# Side-chain swaps in a minibinder against a bacterial ABC transporter protein

The starting design is a 92-residue minibinder whose strands and loops lie against a bacterial ABC transporter domain-containing protein. All structures and outcomes here are computed predictions, not experimental measurements.

Target sequence: MIEVNDLHKSFGKVKVLNGIHLEYHPGKIYGLVGENGAGKTTLFNCIMGIYDYTGSITKSKTLKTGYLSASSFFYSQITGLEHLEFCMKAKGLPVNTPTIQHLNEIFQLPLDRYAAEYSTGMKKKLGFMALLLQDNDVFILDEPFNGVDLKGCILMKRLIRQLKAKEKTVIISSHLIASLREICDIIHYLNEGVIYKEYHEETTEEIEEDILCNTKS

Starting design: MKTADAVILVFGVATEVTFPAKDEEDVKRRLEAPRGVLFRLDDKEIGVPAGPNGRPTAERIKLSENDTLFVVRRADNPDEVLATVRVRLSDD

Computed backbone of the complex, before any changes:
């Protein structure tokens, strides 16, 4: 479980998070929707311990959290395989080449090629594979489907559902409600640094209507 | 020597690392090195890549006396963040 209470984050005079309250529990897929610049990435950086903040974020010291950021950059002389091996070794895990190769039967990335030459969608698949290999309990995925082809999205969603079935926690951000509705159990709308509302069973259209009617005068 | 406990966001993945460092300036120097040496992987040095004809810059944001955030950017494209590194130094 991750518990966020009264979380504030500012950069100079710019207030980005203005009192966030959230709970993330095992065995659920959470959506975080909001416009670009609404604070989604800032919230994730606070949860990962990259940014300072006021308020509290409470999680077990043994909870292993993986974070796939919205954008990636690769050093020009690192292959996809070397990236996956690095991510496993950095977490203190033994490299298991047969396991890597078996996982890549799903995404069929050219692991012997430099990752810097991958498309945006291929880089996202590689990053997601790295998180799967790292034995994480919580998966924070910032815009994971952006730039990913149709088959890749279908396969990623299938694997995310399997993570839920294994009682993992998955948190997915998007600026598109429809992208989240298909897969998420709960959707949070982040607007102007606060969680506006928590949606459970509402359709995409119902959420869109609620946002239009209740967040503008 | 101090112990540096760091969270490094690089290549789209956050990694926790611990390493010895003399002080905060020592950490900054490593992040701004032309090859950006953070740690080794199978005798291959992996770090923050430098752009052509330049060194990356590590912008310092002090959070407290022993807790610092570094934002590492390309020399030839400063809008591109190569890594975000939060470092806590301790004498233990």
């Amino acid at each position: 479980m991750i518990e966020v209470n009264d979380l504030h984050k500012s950069f100079g005079k710019v207030k980005v998070l203005n009192g966030i309250h959230l709970e993330y529990h095992p065995g659920k897929i959470y959506g975080l929707v909001g416009e670009n610049g609404a604070g989604k990435t800032t919230l994730f950086n606070c949860i990962m311990g990259i940014y300072d903040y006021t308020g509290s974020i409470t999680k077990s010291k043994t909870l292993k959290t993986g974070y796939l950021s919205a954008s990636s950059f690769f050093y020009s002389q690192i292959t996809g395989l070397e990236h996956l091996e690095f991510c496993m070794k950095a977490k203190g895990l033994p490299v298991n080449t047969p396991t890597i190769q078996h996982l890549n039967e799903i995404f069929q990335l050219p692991l012997d090629r430099y990752a810097a030459e991958y498309s945006t969608g291929m880089k996202k698949k590689l990053g997601f594979m790295a998180l799967l290999l790292q034995d994480n309990d919580v998966f924070i995925l910032d815009e994971p489907f952006n730039g990913v082809d149709l088959k890749g999205c279908i396969l990623m969603k299938r694997l995310i559902r399997q993570l839920k079935a294994k009682e993992k926690t998955v948190i997915i951000s998007s600026h598109l409600i429809a992208s989240l509705r298909e897969i998420c159990d709960i959707i949070h709308y982040l607007n102007e640094g606060v969680i506006y509302k928590e949606y459970h069973e509402e359709t995409t259209e119902e959420i869109e209507e609620d946002i239009l009617c209740n967040t503008k005068s | 020597m101090k112990t540096a406990d760091a969270v490094i966001l690089v290549f789209g993945v956050a990694t926790e690392v611990t390493f010895p460092a003399k002080d905060e300036e020592d950490v900054k120097r490593r992040l701004e090195a032309p090859r950006g040496v953070l740690f080794r992987l199978d005798d291959k040095e992996i770090g923050v890549p430098a752009g052509p004809n330049g060194r990356p810059t590590a912008e310092r944001i002090k959070l407290s006396e022993n807790d610092t955030l570094f934002v590492v950017r390309r020399a030839d494209n400063p809008d591109e963040v190569l890594a975000t590194v939060r470092v806590r130094l301790s004498d233990d």

The binder's Phe11, in a loop, rests against target Phe74, Tyr75 and His83, while neighbouring Gly12 forms a main-chain hydrogen bond with target Ser69. In the following strand, Val13, Ala14 and Thr15 meet target Cys87, Tyr67 and Ala90, respectively. Binder Leu9, Thr84 and Arg86 gather around target Ile50, and binder Ile46, Pro49 and Glu80 touch the target's aromatic Phe86, Tyr75 and Phe73, respectively.

Each trial modifies the reference, meaning the best design so far, and is compared with it. Swaps always refer to binder positions.

## Trial 1: F11N/V13E/E25D/K44E

F11N/V13E/E25D/K44E is predicted to be harmful, and the variant has no reliable placement on the target. It removes the ring of Phe11 and puts a charge where Val13 meets target Cys87. Burying a carboxylate could be costly, although the swaps cannot be judged separately. Binder positions 25 and 44 have no stable contacts to lose.

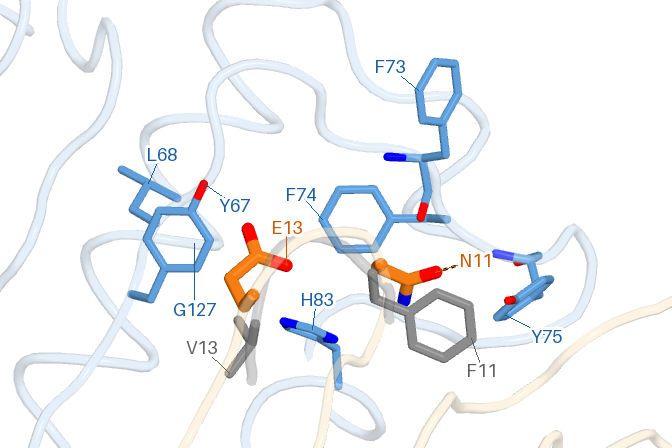
F11N and V13E, with old side chains in gray and new ones in orange, near target Phe74, Tyr75, His83 and Gly127 in blue. Throughout, dashed lines are the polar contacts of just the one model drawn; a bond that most other predictions lack is treated as absent in the text.

## Trial 2: V7L/L9H/A14E/L69I

V7L/L9H/A14E/L69I comes out behind in the prediction, with its docking uncertain. In the reference, binder Leu9 lies against target Ile50 and Tyr67, and Ala14 shares that tyrosine. Histidine and glutamate may be too polar for this patch, though the milder swaps, at positions that graze Ile50, could also contribute.

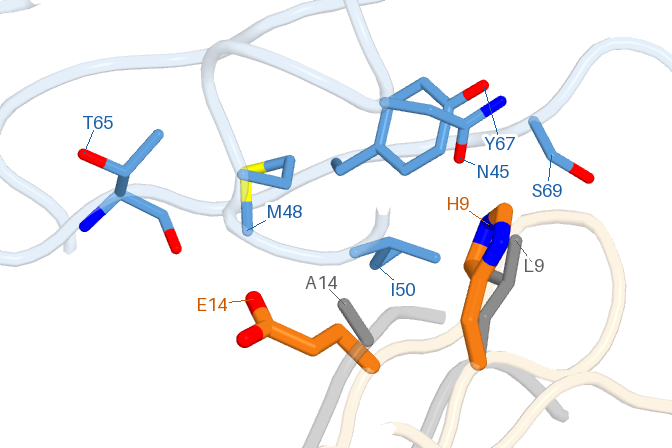
A14E and L9H, overlaid on the reference pose, beside target Met48, Ile50 and Tyr67.

## Trial 3: F11D/I46L

With F11D/I46L, computed binding goes down and no dependable complex emerges. Aspartate brings a negative charge to the target rings that surround binder Phe11, where it may be poorly solvated. Leucine also alters the branching of the side chain facing target Phe86.

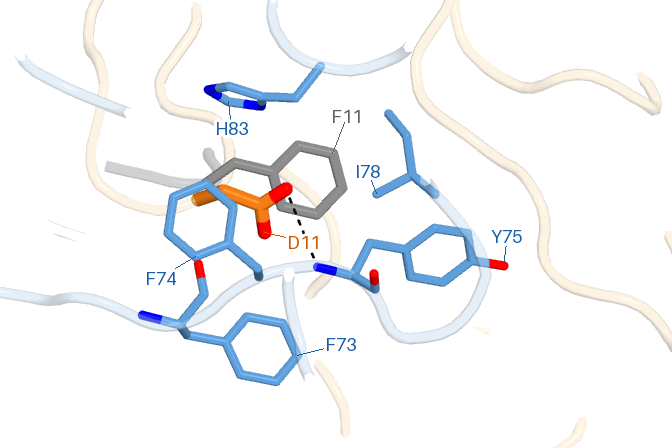
F11D among target Phe74, Tyr75 and His83.

## Trial 4: G12Y/F39L/R74F/L82Y

The predicted effect of G12Y/F39L/R74F/L82Y is negative, and the binder's position becomes unclear. Of the replaced residues, only Gly12 has a substantial contact, its backbone bond to target Ser69. Glycine permits turns that other residues resist, so tyrosine plausibly distorts or crowds this loop.

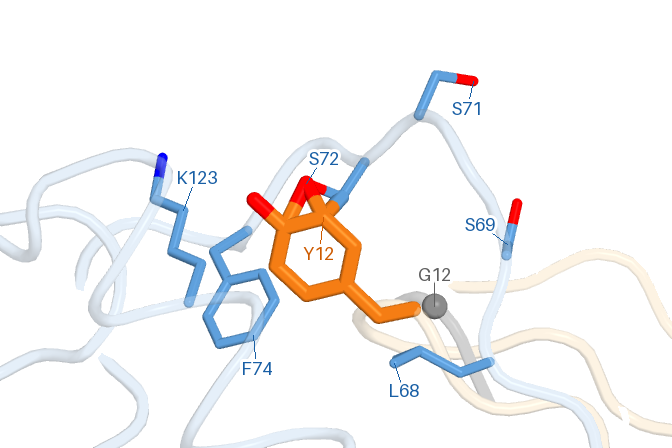
G12Y near target Leu68, Ser69, Ser71 and Phe74.

## Trial 5: F11W/F39A/E80D/R86F

The modelled interface deteriorates with F11W/F39A/E80D/R86F, leaving no trustworthy new contacts. Phenylalanine cannot reproduce the hydrogen bonds from binder Arg86 to the backbone of target Gly49 and Tyr51. Tryptophan may also be too large for position 11, and trimming Phe39 could disturb the binder's own fold.

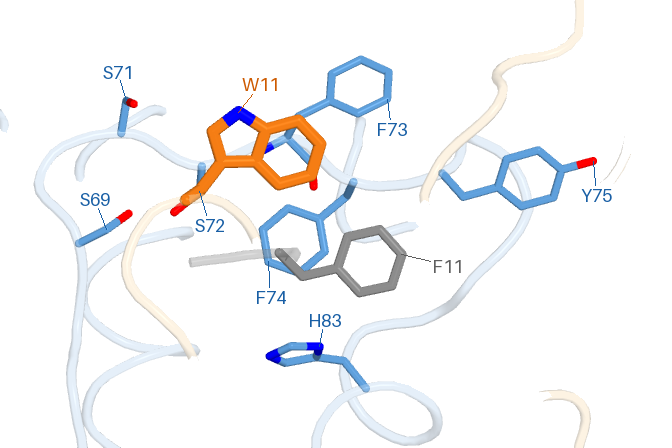
F11W, superimposed on the reference pose, with target Phe73, Phe74, Tyr75 and His83.

## Trial 6: E80L/R86H

E80L/R86H is predicted to be harmful and yields no well-defined arrangement. Histidine is shorter than arginine and usually neutral, so it may fail to engage the target backbone at Gly49 and Tyr51. Replacing binder Glu80, beside target Phe73, is another possible cause.

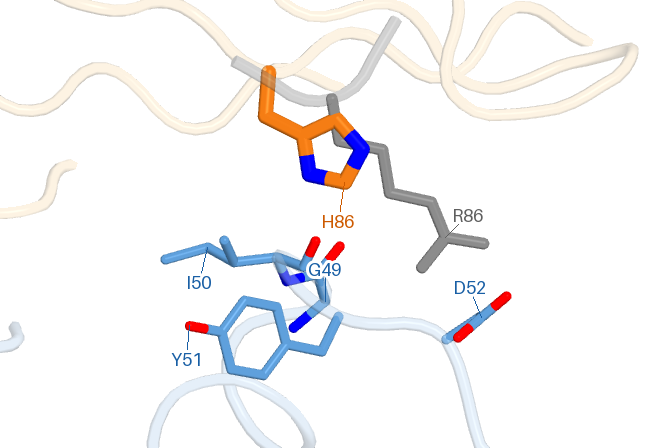
R86H beside target Gly49, Ile50, Tyr51 and Asp52.

## Trial 7: L9E/E16Y/I46E/R86S

L9E/E16Y/I46E/R86S falls behind in the prediction, so the starting design remains the reference. The variant cannot be placed with confidence. Glutamates replace hydrophobic residues facing target Ile50, Tyr67 and Phe86, and serine lacks the reach of binder Arg86. Any of these changes might account for the result.

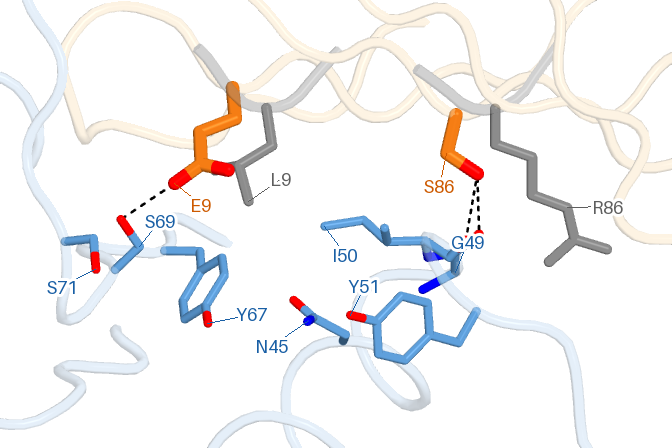
R86S and L9E with target Gly49, Ile50, Tyr51 and Tyr67.

## Trial 8: F11N/K44Q/R74E/L82I

With F11N/K44Q/R74E/L82I, the modelled interface improves greatly, and all four swaps enter the reference.

The changes converge on target Tyr75. Binder Asn11 keeps the contacts with target Phe74 and His83, but now hydrogen-bonds to the Tyr75 backbone. Glu74 lies against the same tyrosine and hydrogen-bonds to it, whereas Arg74 has no consistent partner. Ile82 joins them, replacing a leucine that only brushes target Phe73. Gln44 makes marginal contact with target Lys89 and Leu93.

Elsewhere, binder Val13 gains contacts with target His83 and Gly127, and binder Val17 with target Ala90, while binder Leu9 and Glu80 let go of target Ile50 and Phe73. Better complementarity around Tyr75 is a likely explanation, but no single swap can take the credit. F11N also appears in the unsuccessful first trial, so the accompanying swaps evidently matter.

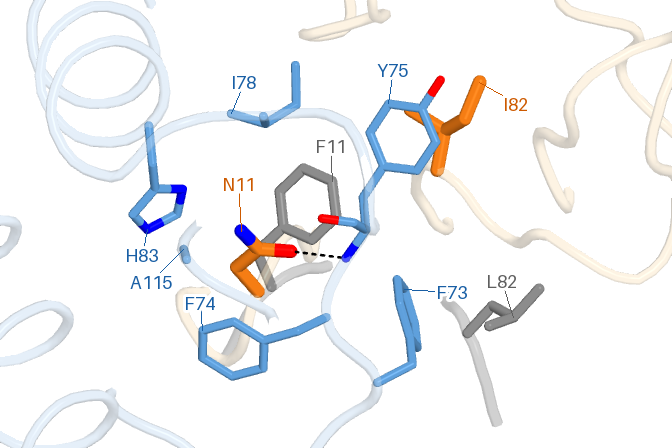
F11N and L82I around target Phe73, Phe74, Tyr75 and His83.

## Trial 9: T15K/A50L

Computed binding goes down sharply with T15K/A50L, and the docking is no longer well defined. In the reference, binder Thr15 sits against target Ala90 and Lys91 and hydrogen-bonds to Gln134. A long, positive lysine probably fits poorly beside Lys91. Leucine at binder position 50 could also crowd target Tyr75 and Ile78.

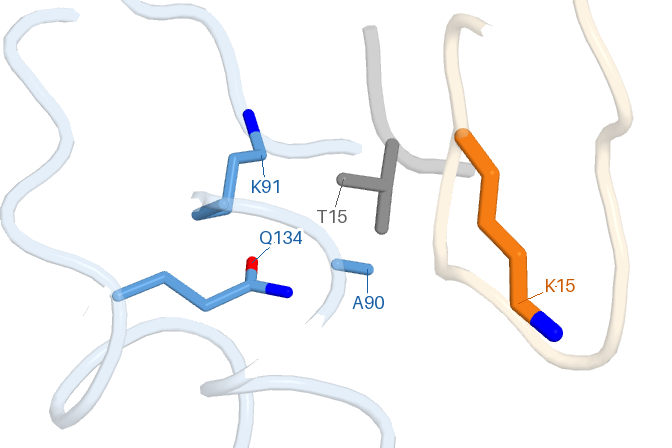
T15K facing target Ala90, Lys91 and Gln134.

## Trial 10: V7Y/N11F

V7Y/N11F comes out far behind in the prediction, without a credible bound position. Restoring phenylalanine removes the amide that bonds to the backbone of target Tyr75, while tyrosine adds bulk where binder Val7 meets target Ile50. The result is consistent with a role for Asn11 but does not isolate it.

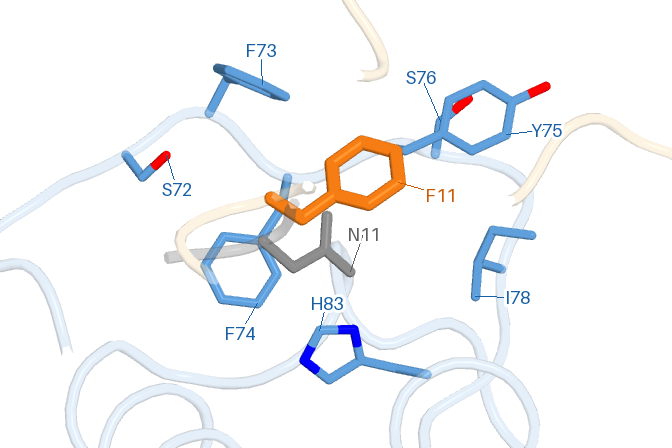
N11F, laid onto the reference pose, near target Phe74, Tyr75 and His83.

## Trial 11: A6V/E16Q/E74R/I82L

The predicted effect of A6V/E16Q/E74R/I82L is strongly negative, and the complex becomes uncertain. Neutral glutamine cannot keep the salt bridge between binder Glu16 and target Lys59. The reversions also remove Glu74 and Ile82, both partners of target Tyr75, so separate parts of the interface may suffer together.

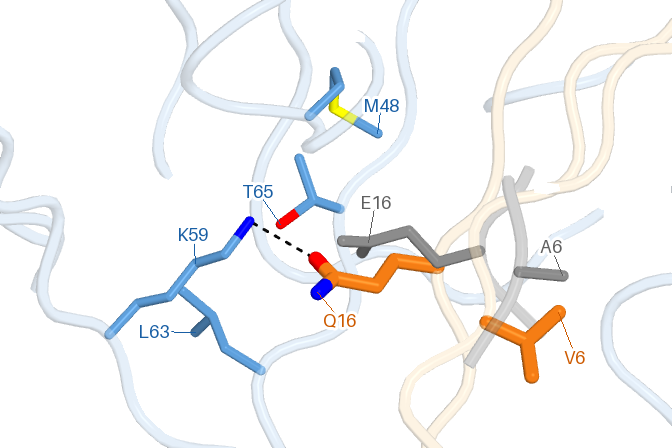
E16Q and A6V with target Met48, Lys59, Leu63 and Thr65.

## Trial 12: V7L/G12Y/P49F/E74F

V7L/G12Y/P49F/E74F is predicted to be very harmful, with no reliable fit to the target. Tyrosine again displaces the glycine bonded to target Ser69. Phenylalanines replace both the proline resting on target Ile78 and Phe86 and the glutamate bonded to Tyr75. Crowding, altered loop shapes and lost hydrogen bonding are all plausible causes.

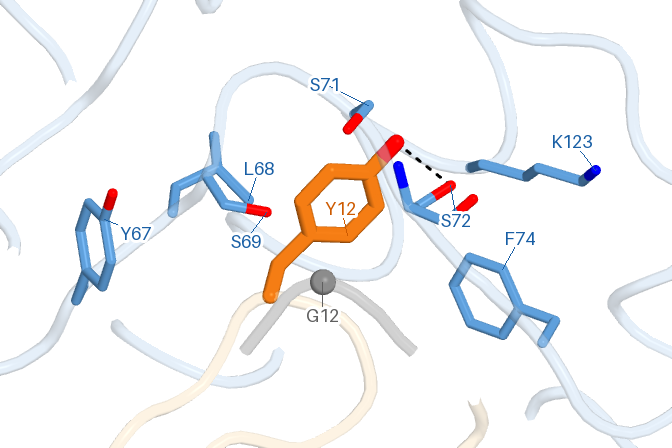
G12Y beside target Tyr67, Leu68, Ser69 and Phe74.

## Trial 13: N11D/I82L

The modelled interface deteriorates severely with N11D/I82L, and the binder's placement is unresolved. Aspartate resembles asparagine in shape, but it is charged and its side chain cannot donate a hydrogen bond, which may spoil the link to the backbone of target Tyr75. Leucine may also fit that tyrosine less closely than Ile82 does.

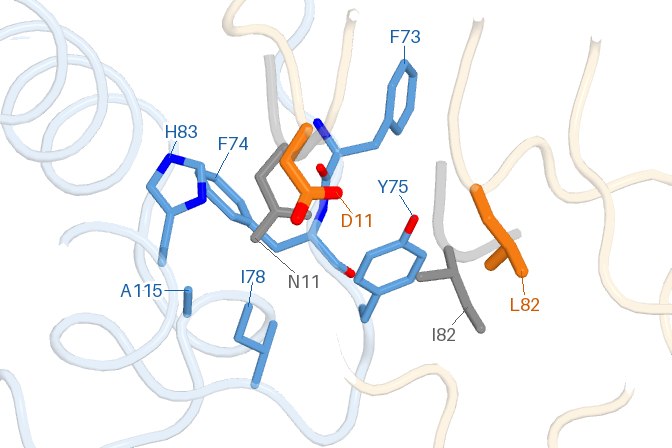
N11D and I82L near target Phe74, Tyr75, Ile78 and His83.

## Trial 14: L9E/T15E/I46V/I82L

L9E/T15E/I46V/I82L lowers computed binding steeply and gives no convincing complex. Glutamate may be too long for the space that binder Thr15 occupies beside target Gln134. The swaps at positions 46 and 82 reshape side chains touching target Lys89 and Tyr75. Binder Leu9 has no persistent contact in this reference, so contacts say little about its part.

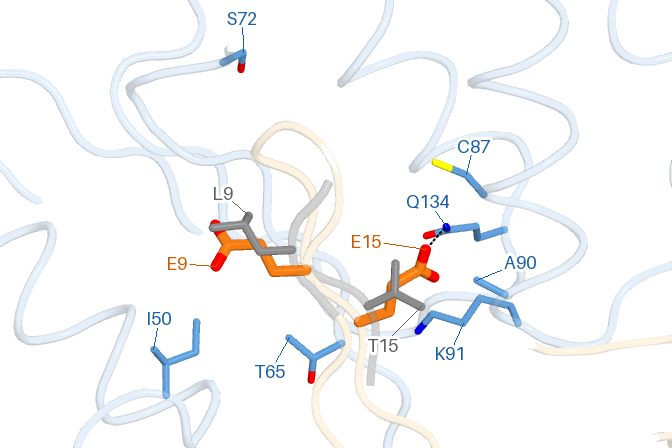
T15E and L9E with target Ile50, Ala90, Lys91 and Gln134.

## Trial 15: T15S/T68S

T15S/T68S comes out ahead in the prediction, and both swaps are carried forward. Binder Ser15 retains a hydroxyl and the hydrogen bond to target Gln134, while giving up threonine's contacts with Ala90 and Lys91. Binder position 68 has no regular target contact before or after. The contacts therefore do not explain the gain, and either swap could be responsible.

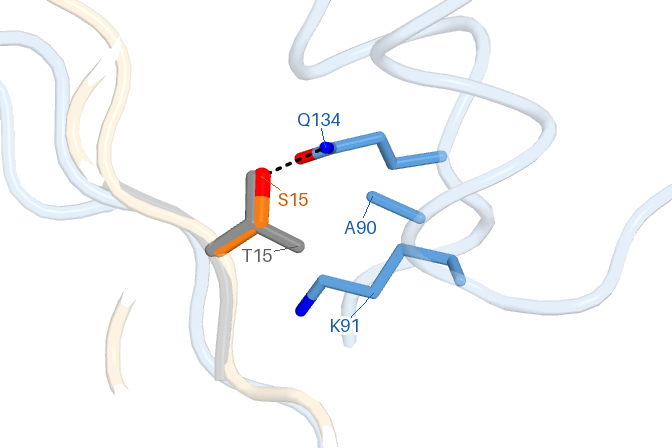
T15S beside target Ala90, Lys91 and Gln134.

## The final design and what the target favors

The best design overall is that of trial 15. It carries F11N/T15S/K44Q/T68S/R74E/L82I and comes out far ahead of the start in the prediction, with a confidently modelled interface.

Final design: MKTADAVILVNGVASEVTFPAKDEEDVKRRLEAPRGVLFRLDDQEIGVPAGPNGRPTAERIKLSENDSLFVVREADNPDEVIATVRVRLSDD

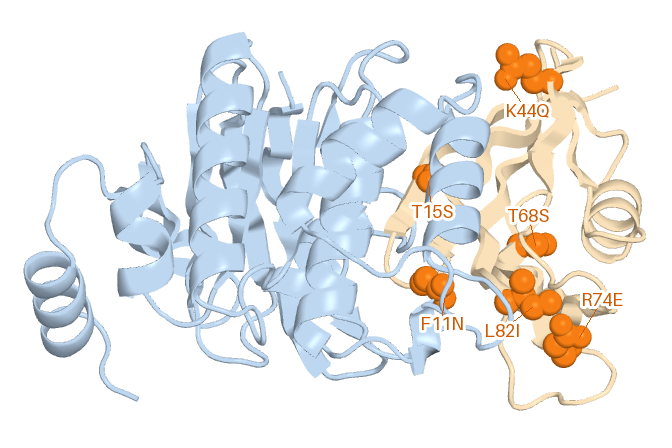
The final complex, with the target in pale blue, the binder in pale orange and side chains that differ from the start as orange spheres.

The predictions favor a binder that surrounds target Tyr75 with both polar and hydrophobic partners: a neutral amide at position 11, a glutamate at 74 and an isoleucine at 82. These arrive together, so the evidence supports them as a set.

The binder's segment from 12 to 17 carries much of the remaining interface. Gly12 and Ala14 bond through their backbones to target Ser69 and Tyr67, Val13 fits against target His83, Cys87 and Gly127, and Val17 meets target Ala90. A small hydroxyl side chain at 15 suits target Gln134, and an acid at 16 pairs with target Lys59. Farther out, binder Val7, Ile46 and Pro49 provide hydrophobic cover for target Ile50, Phe86 and Ile78, while binder Arg86 bonds to the Ile50 backbone.

The predictions disfavor variants with aspartate or tryptophan at 11, tyrosine at 12, glutamate at 9, 13, 14 or 46, a long charged residue at 15, or a replacement for Arg86. Each of these is tried only alongside other swaps, so they are best treated as cautions. Overall, the modelled site favors compact side chains from positions 11 to 15, with polar groups placed where the target offers them a partner.